Editing a nanobody against a bacterial DUF5615 domain-containing protein

The target is a bacterial DUF5615 domain-containing protein, or possibly one domain of it: MQLLFDHNLSHCLMKTLADTYPSSNHLYLMKLDQVSDNIVWEIAKKQNYIIVTKDSDFNELLMIRGFPPKVIWIRSGNCSTKTIETLLRKNYEVIRSFAKDKSIGLLALC

The starting nanobody, numbered sequentially rather than by an antibody scheme: EVQLVESGGGLVQAGGSLRLSCVASGITIGDTVMAWYRQPPGNERDWVATIFLDFTEPADSVKGRFTVSRDNAKNTLYLQMNSLEPEDTATYYCWDSENAIWGQGTLVTVSS

Predicted starting complex, target first:
Amino acid sequence: MQLLFDHNLSHCLMKTLADTYPSSNHLYLMKLDQVSDNIVWEIAKKQNYIIVTKDSDFNELLMIRGFPPKVIWIRSGNCSTKTIETLLRKNYEVIRSFAKDKSIGLLALC
Amino acid sequence: EVQLVESGGGLVQAGGSLRLSCVASGITIGDTVMAWYRQPPGNERDWVATIFLDFTEPADSVKGRFTVSRDNAKNTLYLQMNSLEPEDTATYYCWDSENAIWGQGTLVTVSS
């Protein structure tokens, strides 16, 4: 499974999580930070990414279009990048099971 | 060796048209995200357009005037530029997401 981090999450997460999520990428590094959510959605669908985001825009696309791609929604108020890193590490098995589940397209983490 | 080579730049009158080409070697471009950027004199590189499969998106500043396309048989990315304005003067670069590489650029000069 591979994660695609939204631009409102630090791209440093790719480096710090490389041991746990080695195939993951970030919208900034792919130069997708200026394109519409619509084209990002289609890239994630075709290239088998799970979108990781802090906001609701991709949640709305998921509700309208269905999965794939799946969305991990980080429900954090004042979370640091280190807190987000810890959350993703702690929930690795949950995320792995979520990735394989054919009936669930949204995972909320907090 | 992965390489992107842009061509087709030159001097053109305002209102004119120009087509840029970006020939890829060492990769197959059919499934990769590719983009055009431009660097006006003395400025940073600005996003122009992105293509992925049949999905394209131009930047707002060029929407309706520029069209990005791809010919997979020729392994070539294109930028069709119509209704050119002096503000379009820049060095134009293609970019490949998979290898995170740029071409060397092709200069476009639009005179009034």

All structures and binding changes here are computational predictions, and none is measured.

Problem. What is the predicted binding outcome of F55Y/W95R, in the binder's CDR2 and CDR3 loops?

Solution. A large reduction against the parent, the best design so far, which is unchanged. In the parent, binder Phe55 rests against target Ile39 and Glu42, and binder Trp95 against target Lys31. The edited binder cannot be placed reliably. Arginine may be repelled by the lysine, but this design cannot separate the two edits.

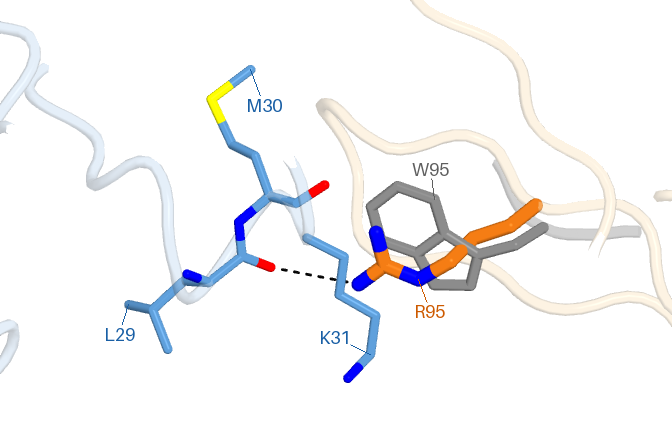
W95R beside target Leu29, Met30 and Lys31, with the old side chain gray, the new one orange and target residues blue. The close-ups each come from a single predicted structure, whose polar contacts are dashed; the description keeps to bonds found in a majority of the models.

Problem. Consider L53Q, in CDR2. Does it raise, lower or preserve predicted binding?

Solution. Preserves it, and the parent stays. Glutamine lies against target Lys46 just as leucine does, suggesting that this contact tolerates a polar side chain.

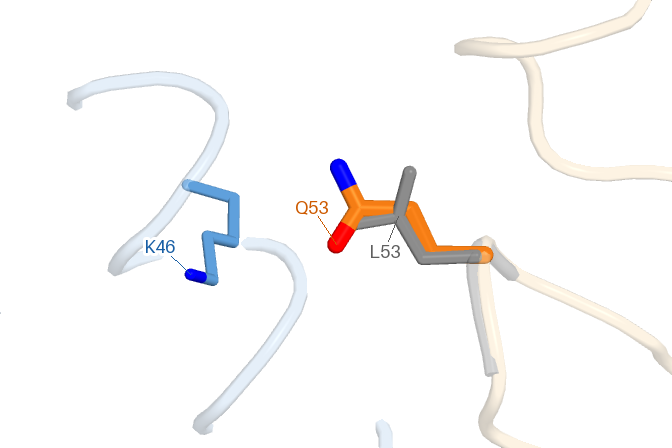
L53Q beside target Lys46.

Problem. Is the L53A variant expected to bind better or worse than the parent?

Solution. Neither; it is about the same and is not kept. Alanine only grazes target Lys46, so leucine's fuller contact apparently contributes little.

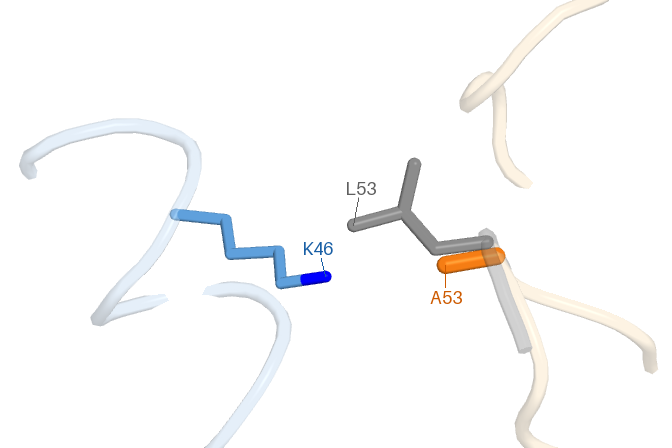
L53A beside target Lys46.

Problem. What is the modelled outcome of F55Y alone?

Solution. No meaningful shift, so the parent stands. Tyrosine keeps the ring's contacts with target Ile39 and Glu42 and adds a hydrogen bond to Glu42, which may merely replace bonds to water. This points to W95R as the likely cause of the first design's loss.

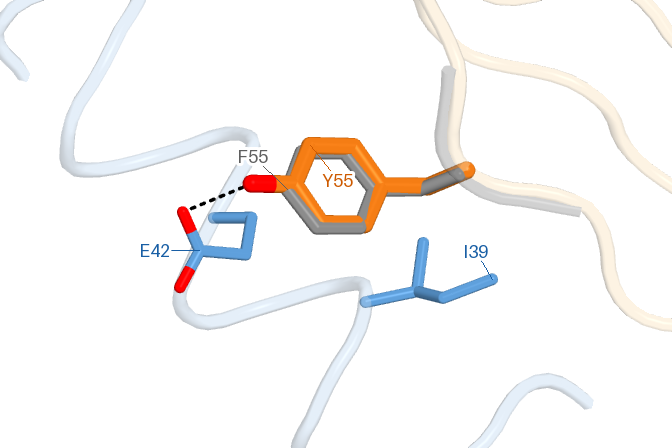
F55Y beside target Ile39 and Glu42.

Problem. Consider D31E, in CDR1. Does it raise, lower or preserve computed binding?

Solution. Preserves it, and the edit is set aside. Both acidic side chains only brush target Gln47, so the extra length finds no new partner.

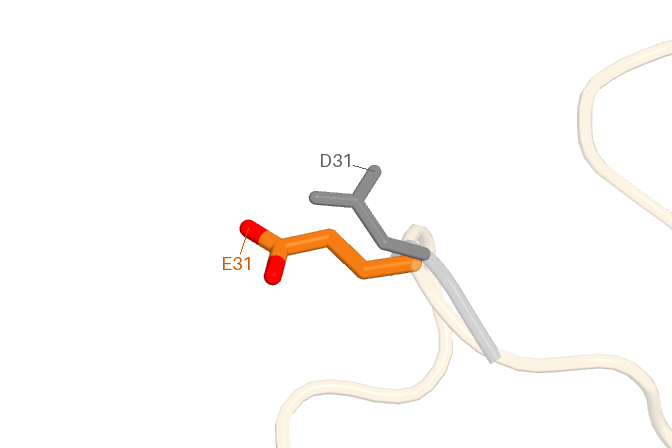
D31E, with no target residue close enough to draw.

Problem. Is F55V predicted to bind better or worse than the parent?

Solution. Worse, so binder Phe55 stays. Valine still meets target Ile39 but loses Glu42, probably because it is too short. A new contact between binder Thr50 and target Ile39 does not make up the difference.

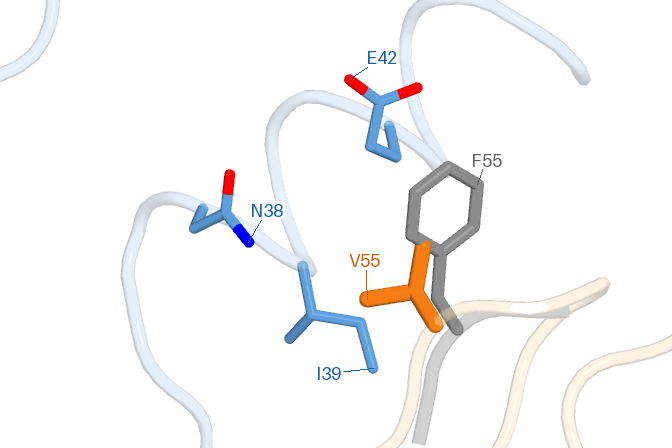
F55V beside target Asn38, Ile39 and Glu42.

Problem. What is the predicted outcome of E98F, in CDR3?

Solution. An improvement, and this design becomes the parent. Glutamate has no consistent partner, whereas phenylalanine settles against target Met30, Ile43 and Gln47, a partly hydrophobic patch suited to a nonpolar ring. Hydrogen bonds to the target backbone also appear, from binder Tyr37 to target Lys31 and from binder Trp95 and Ser97 to target Met30. The ring may anchor the loop and so position its neighbors.

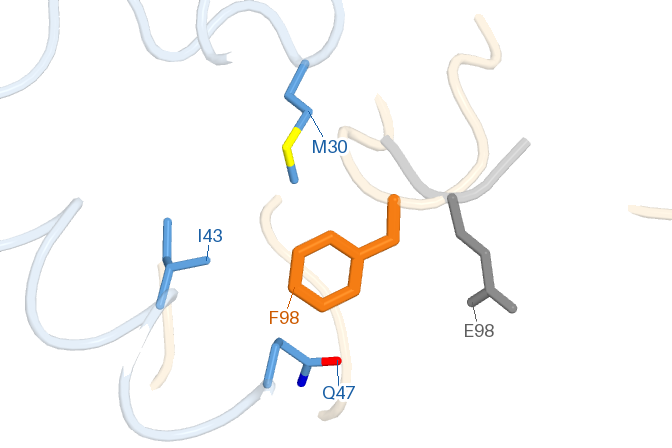
E98F beside target Met30, Ile43 and Gln47.

Problem. Consider S97L, in CDR3. Does it raise, lower or preserve modelled binding?

Solution. Lowers it sharply, and the parent stays. Binder Ser97 sits against target Met30 and hydrogen-bonds to its backbone. Leucine's side chain cannot make that bond and may be too bulky, although there is no dependable structure of the variant complex to check.

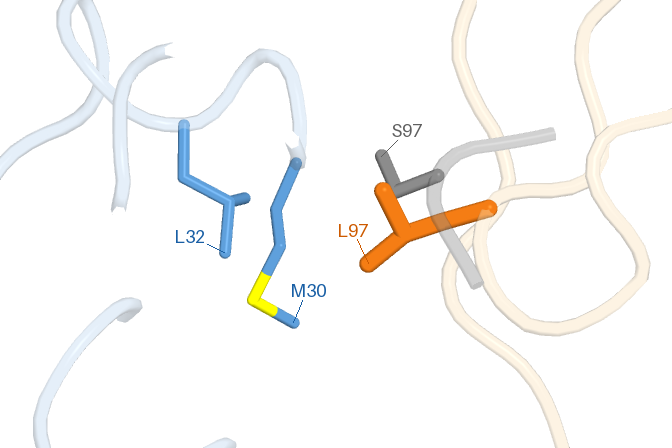
S97L beside target Met30 and Leu32.

Problem. Is W95E expected to bind better or worse than the parent?

Solution. Far worse, and it is discarded. Binder Trp95 covers target Met30 and Lys31 and bonds to the Met30 backbone; with glutamate, no reliable binding arrangement emerges. Designs with either charge here fare badly, suggesting that the broad ring and its hydrogen-bond donor matter more than pairing charges with the lysine.

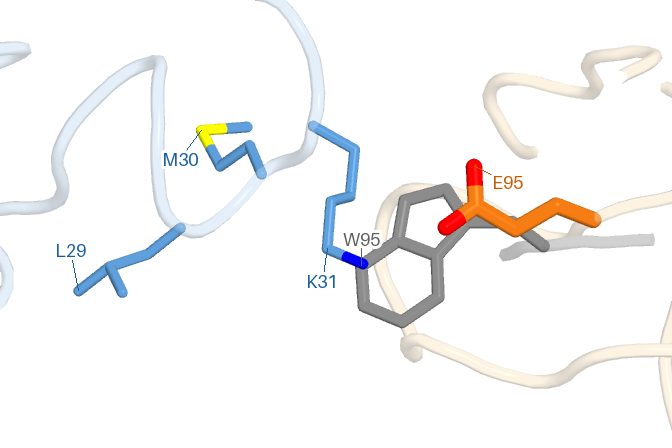
W95E beside target Leu29, Met30 and Lys31.

Problem. What is the computed binding outcome of F55L?

Solution. An improvement, so F55L joins E98F in the parent. Leucine touches target Ile39 and Glu42, as phenylalanine does, so the contacts alone do not explain the gain. It may fit more comfortably than a flat ring while keeping the reach that valine lacks.

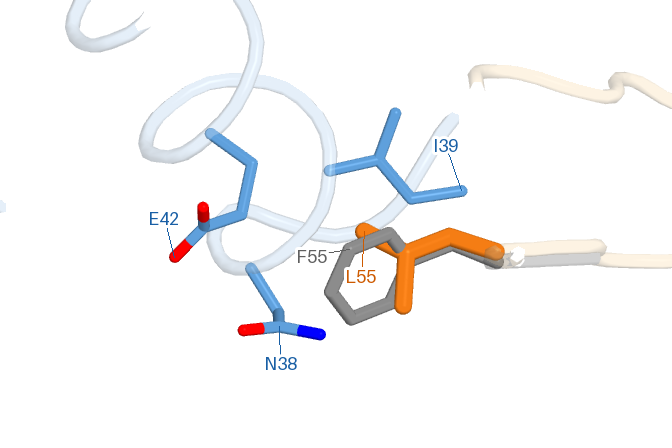
F55L beside target Asn38, Ile39 and Glu42.

Problem. Consider E57S, in CDR2. Does it raise, lower or preserve predicted binding?

Solution. Lowers it, so binder Glu57 stays. Glutamate lies along target Val35 and Ser36, hydrogen-bonding to both the backbone and side chain of Ser36. Serine retains only the Val35 contact and the backbone bond, probably for lack of reach. Binder Tyr37 also loses its bond to target Lys31.

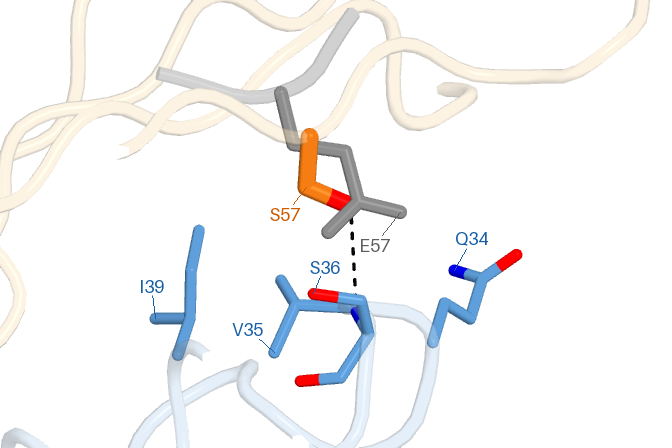
E57S beside target Gln34, Val35, Ser36 and Ile39.

Problem. Is G30E, in CDR1, predicted to bind better or worse than the parent?

Solution. Neither; it is about the same and is not adopted. Glycine makes no lasting contact with the target here, and neither does glutamate.

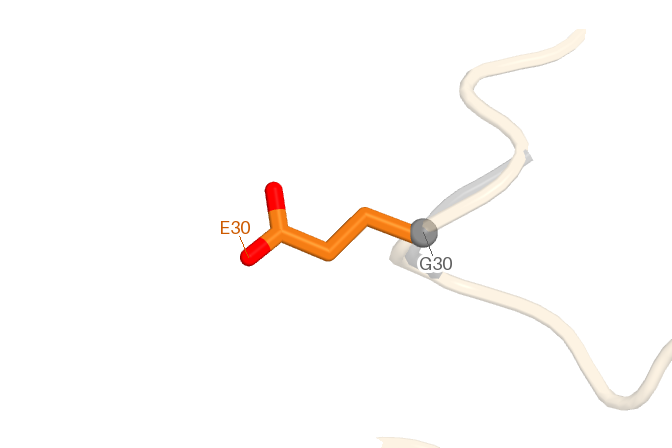
G30E, with no target residue close enough to draw.

Problem. What is the modelled outcome of F98Y?

Solution. A reduction, leaving the parent in place. Tyrosine gives up phenylalanine's hold on target Met30, Ile43 and Gln47, and binder Tyr37 and Trp95 lose their bonds to the target backbone. The added hydroxyl may be too polar for the patch or may lack room.

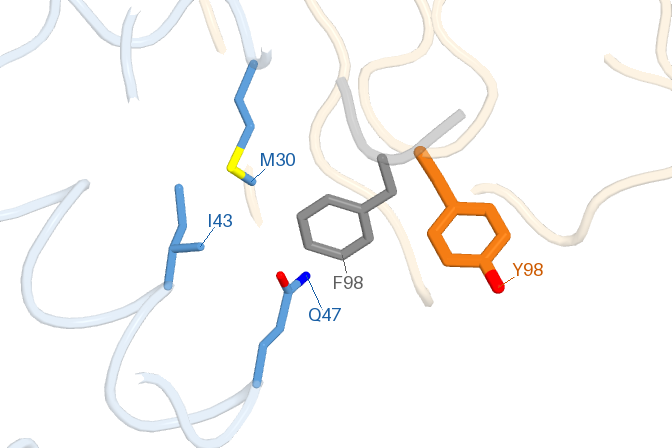
F98Y with target Met30, Ile43 and Gln47.

Problem. Consider E57S/S97G. Does the pair raise, lower or preserve computed binding?

Solution. Lowers it, and neither edit is kept. Binder Ser57 again misses the side-chain bond to target Ser36, while binder Gly97 loses serine's grip on target Met30. Binder Phe98 also leaves that methionine, and binder Tyr37 and Trp95 lose their bonds to the target backbone, though binder Leu55 gains contact with target Asn38. Since E57S is harmful alone, the cost of S97G is uncertain.

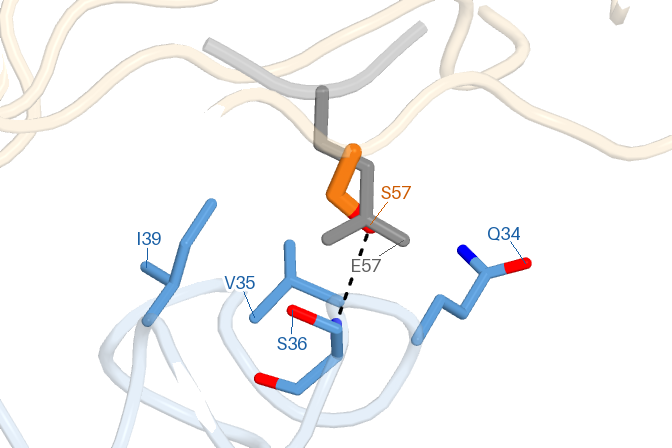
E57S, from the paired edit, beside target Gln34, Val35, Ser36 and Ile39.

Problem. Is T50V/F98W, in CDR2 and CDR3, expected to bind better or worse than the parent?

Solution. Worse, so the parent stands. Binder Val50 keeps threonine's contact with target Val35. Binder Trp98 retains target Gln47 but trades Met30 and Ile43 for Tyr49, while binder Val33 and Ser97 pick up target Leu32. The larger ring may not fit the original patch, but neither edit is tested alone.

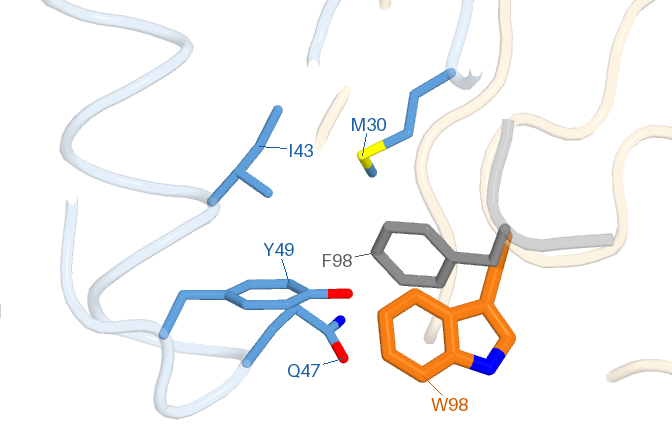
F98W with target Met30, Ile43, Gln47 and Tyr49.

Problem. What is the predicted outcome of V33A/A100K, in CDR1 and CDR3?

Solution. An improvement, and both edits enter the parent. Binder Val33 presses on target Ile43, whereas alanine only skims Ile43 and Leu32. Binder Ala100 has no stable partner, but lysine reaches out to hydrogen-bond with target Asn25 and lie against Leu29, which suits its charged tip and long hydrocarbon stem. Binder Ser97 also gains target Leu32. The benefit could come from either edit or both.

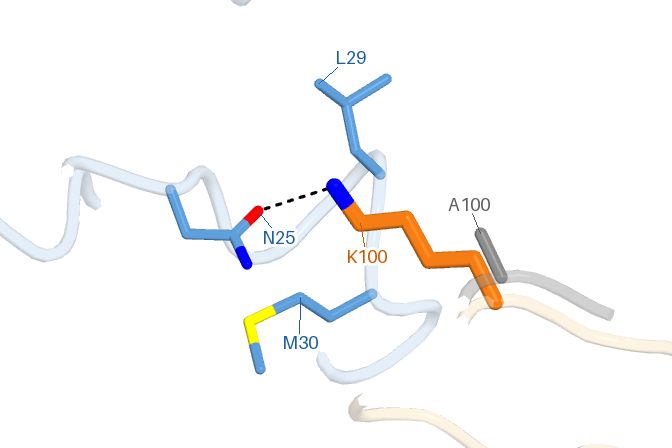
A100K beside target Asn25, Leu29 and Met30.

Problem. Consider E57D/F98E. Does the pair raise, lower or preserve modelled binding?

Solution. Lowers it, and the parent stays. Binder Asp57 keeps the backbone bond to target Ser36 and meets Ile39, but loses the side-chain bond and the packing against Val35 and Ser36. Binder Glu98 hydrogen-bonds to target Gln47 but abandons Met30 and Ile43. The backbone of binder Asp31 gains a bond to target Gln47, and binder Ala33 closes on target Ile43. The lost contacts seem to outweigh these gains, though each edit's share is unknown.

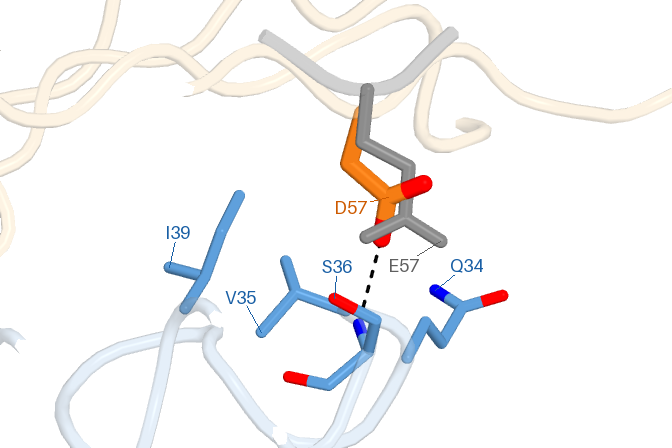
E57D beside target Gln34, Val35, Ser36 and Ile39.

The best design overall carries V33A/F55L/E98F/A100K and is predicted to bind far better than the start: EVQLVESGGGLVQAGGSLRLSCVASGITIGDTAMAWYRQPPGNERDWVATIFLDLTEPADSVKGRFTVSRDNAKNTLYLQMNSLEPEDTATYYCWDSFNKIWGQGTLVTVSS

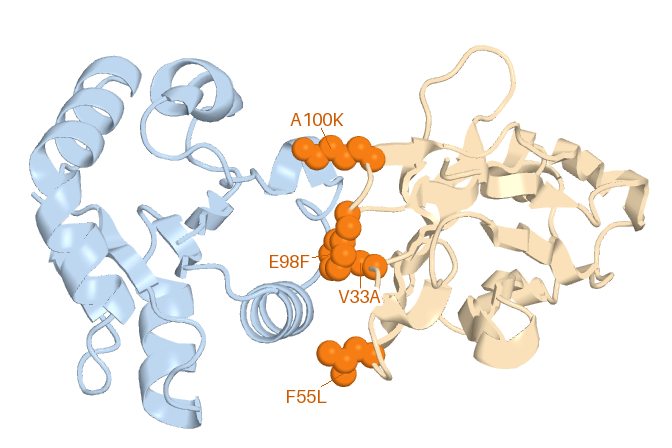
The whole final complex, with the target pale blue, the binder pale orange and side chains that differ from the start as orange spheres.

The predictions favor a binder whose CDR3 holds the region around target Met30 and Lys31 through both packing and backbone hydrogen bonds. That means a broad tryptophan at binder position 95, a small hydrogen-bonding serine at 97 and a nonpolar phenylalanine at 98, spanning target Met30, Ile43 and Gln47. Lysine at 100, reaching target Asn25 and Leu29, is favored together with alanine at 33.

In CDR2, they favor leucine at 55, against target Ile39 and Glu42, and glutamate at 57, long enough to bond with both the backbone and side chain of target Ser36. Binder Tyr37 and Trp102 also meet target Lys31, binder Trp47 and Thr50 meet target Val35, and binder Phe52 lies along the target helix at Glu42, Ile43 and Lys46, although none of these is edited alone.

The predictions argue against a charge at binder position 95, a bulky leucine at 97, side chains as short as valine at 55 or serine at 57, and tyrosine at 98. Tryptophan and glutamate at 98 also look unfavorable, though only in paired edits. The edits tried at binder positions 30, 31 and 53 make little predicted difference.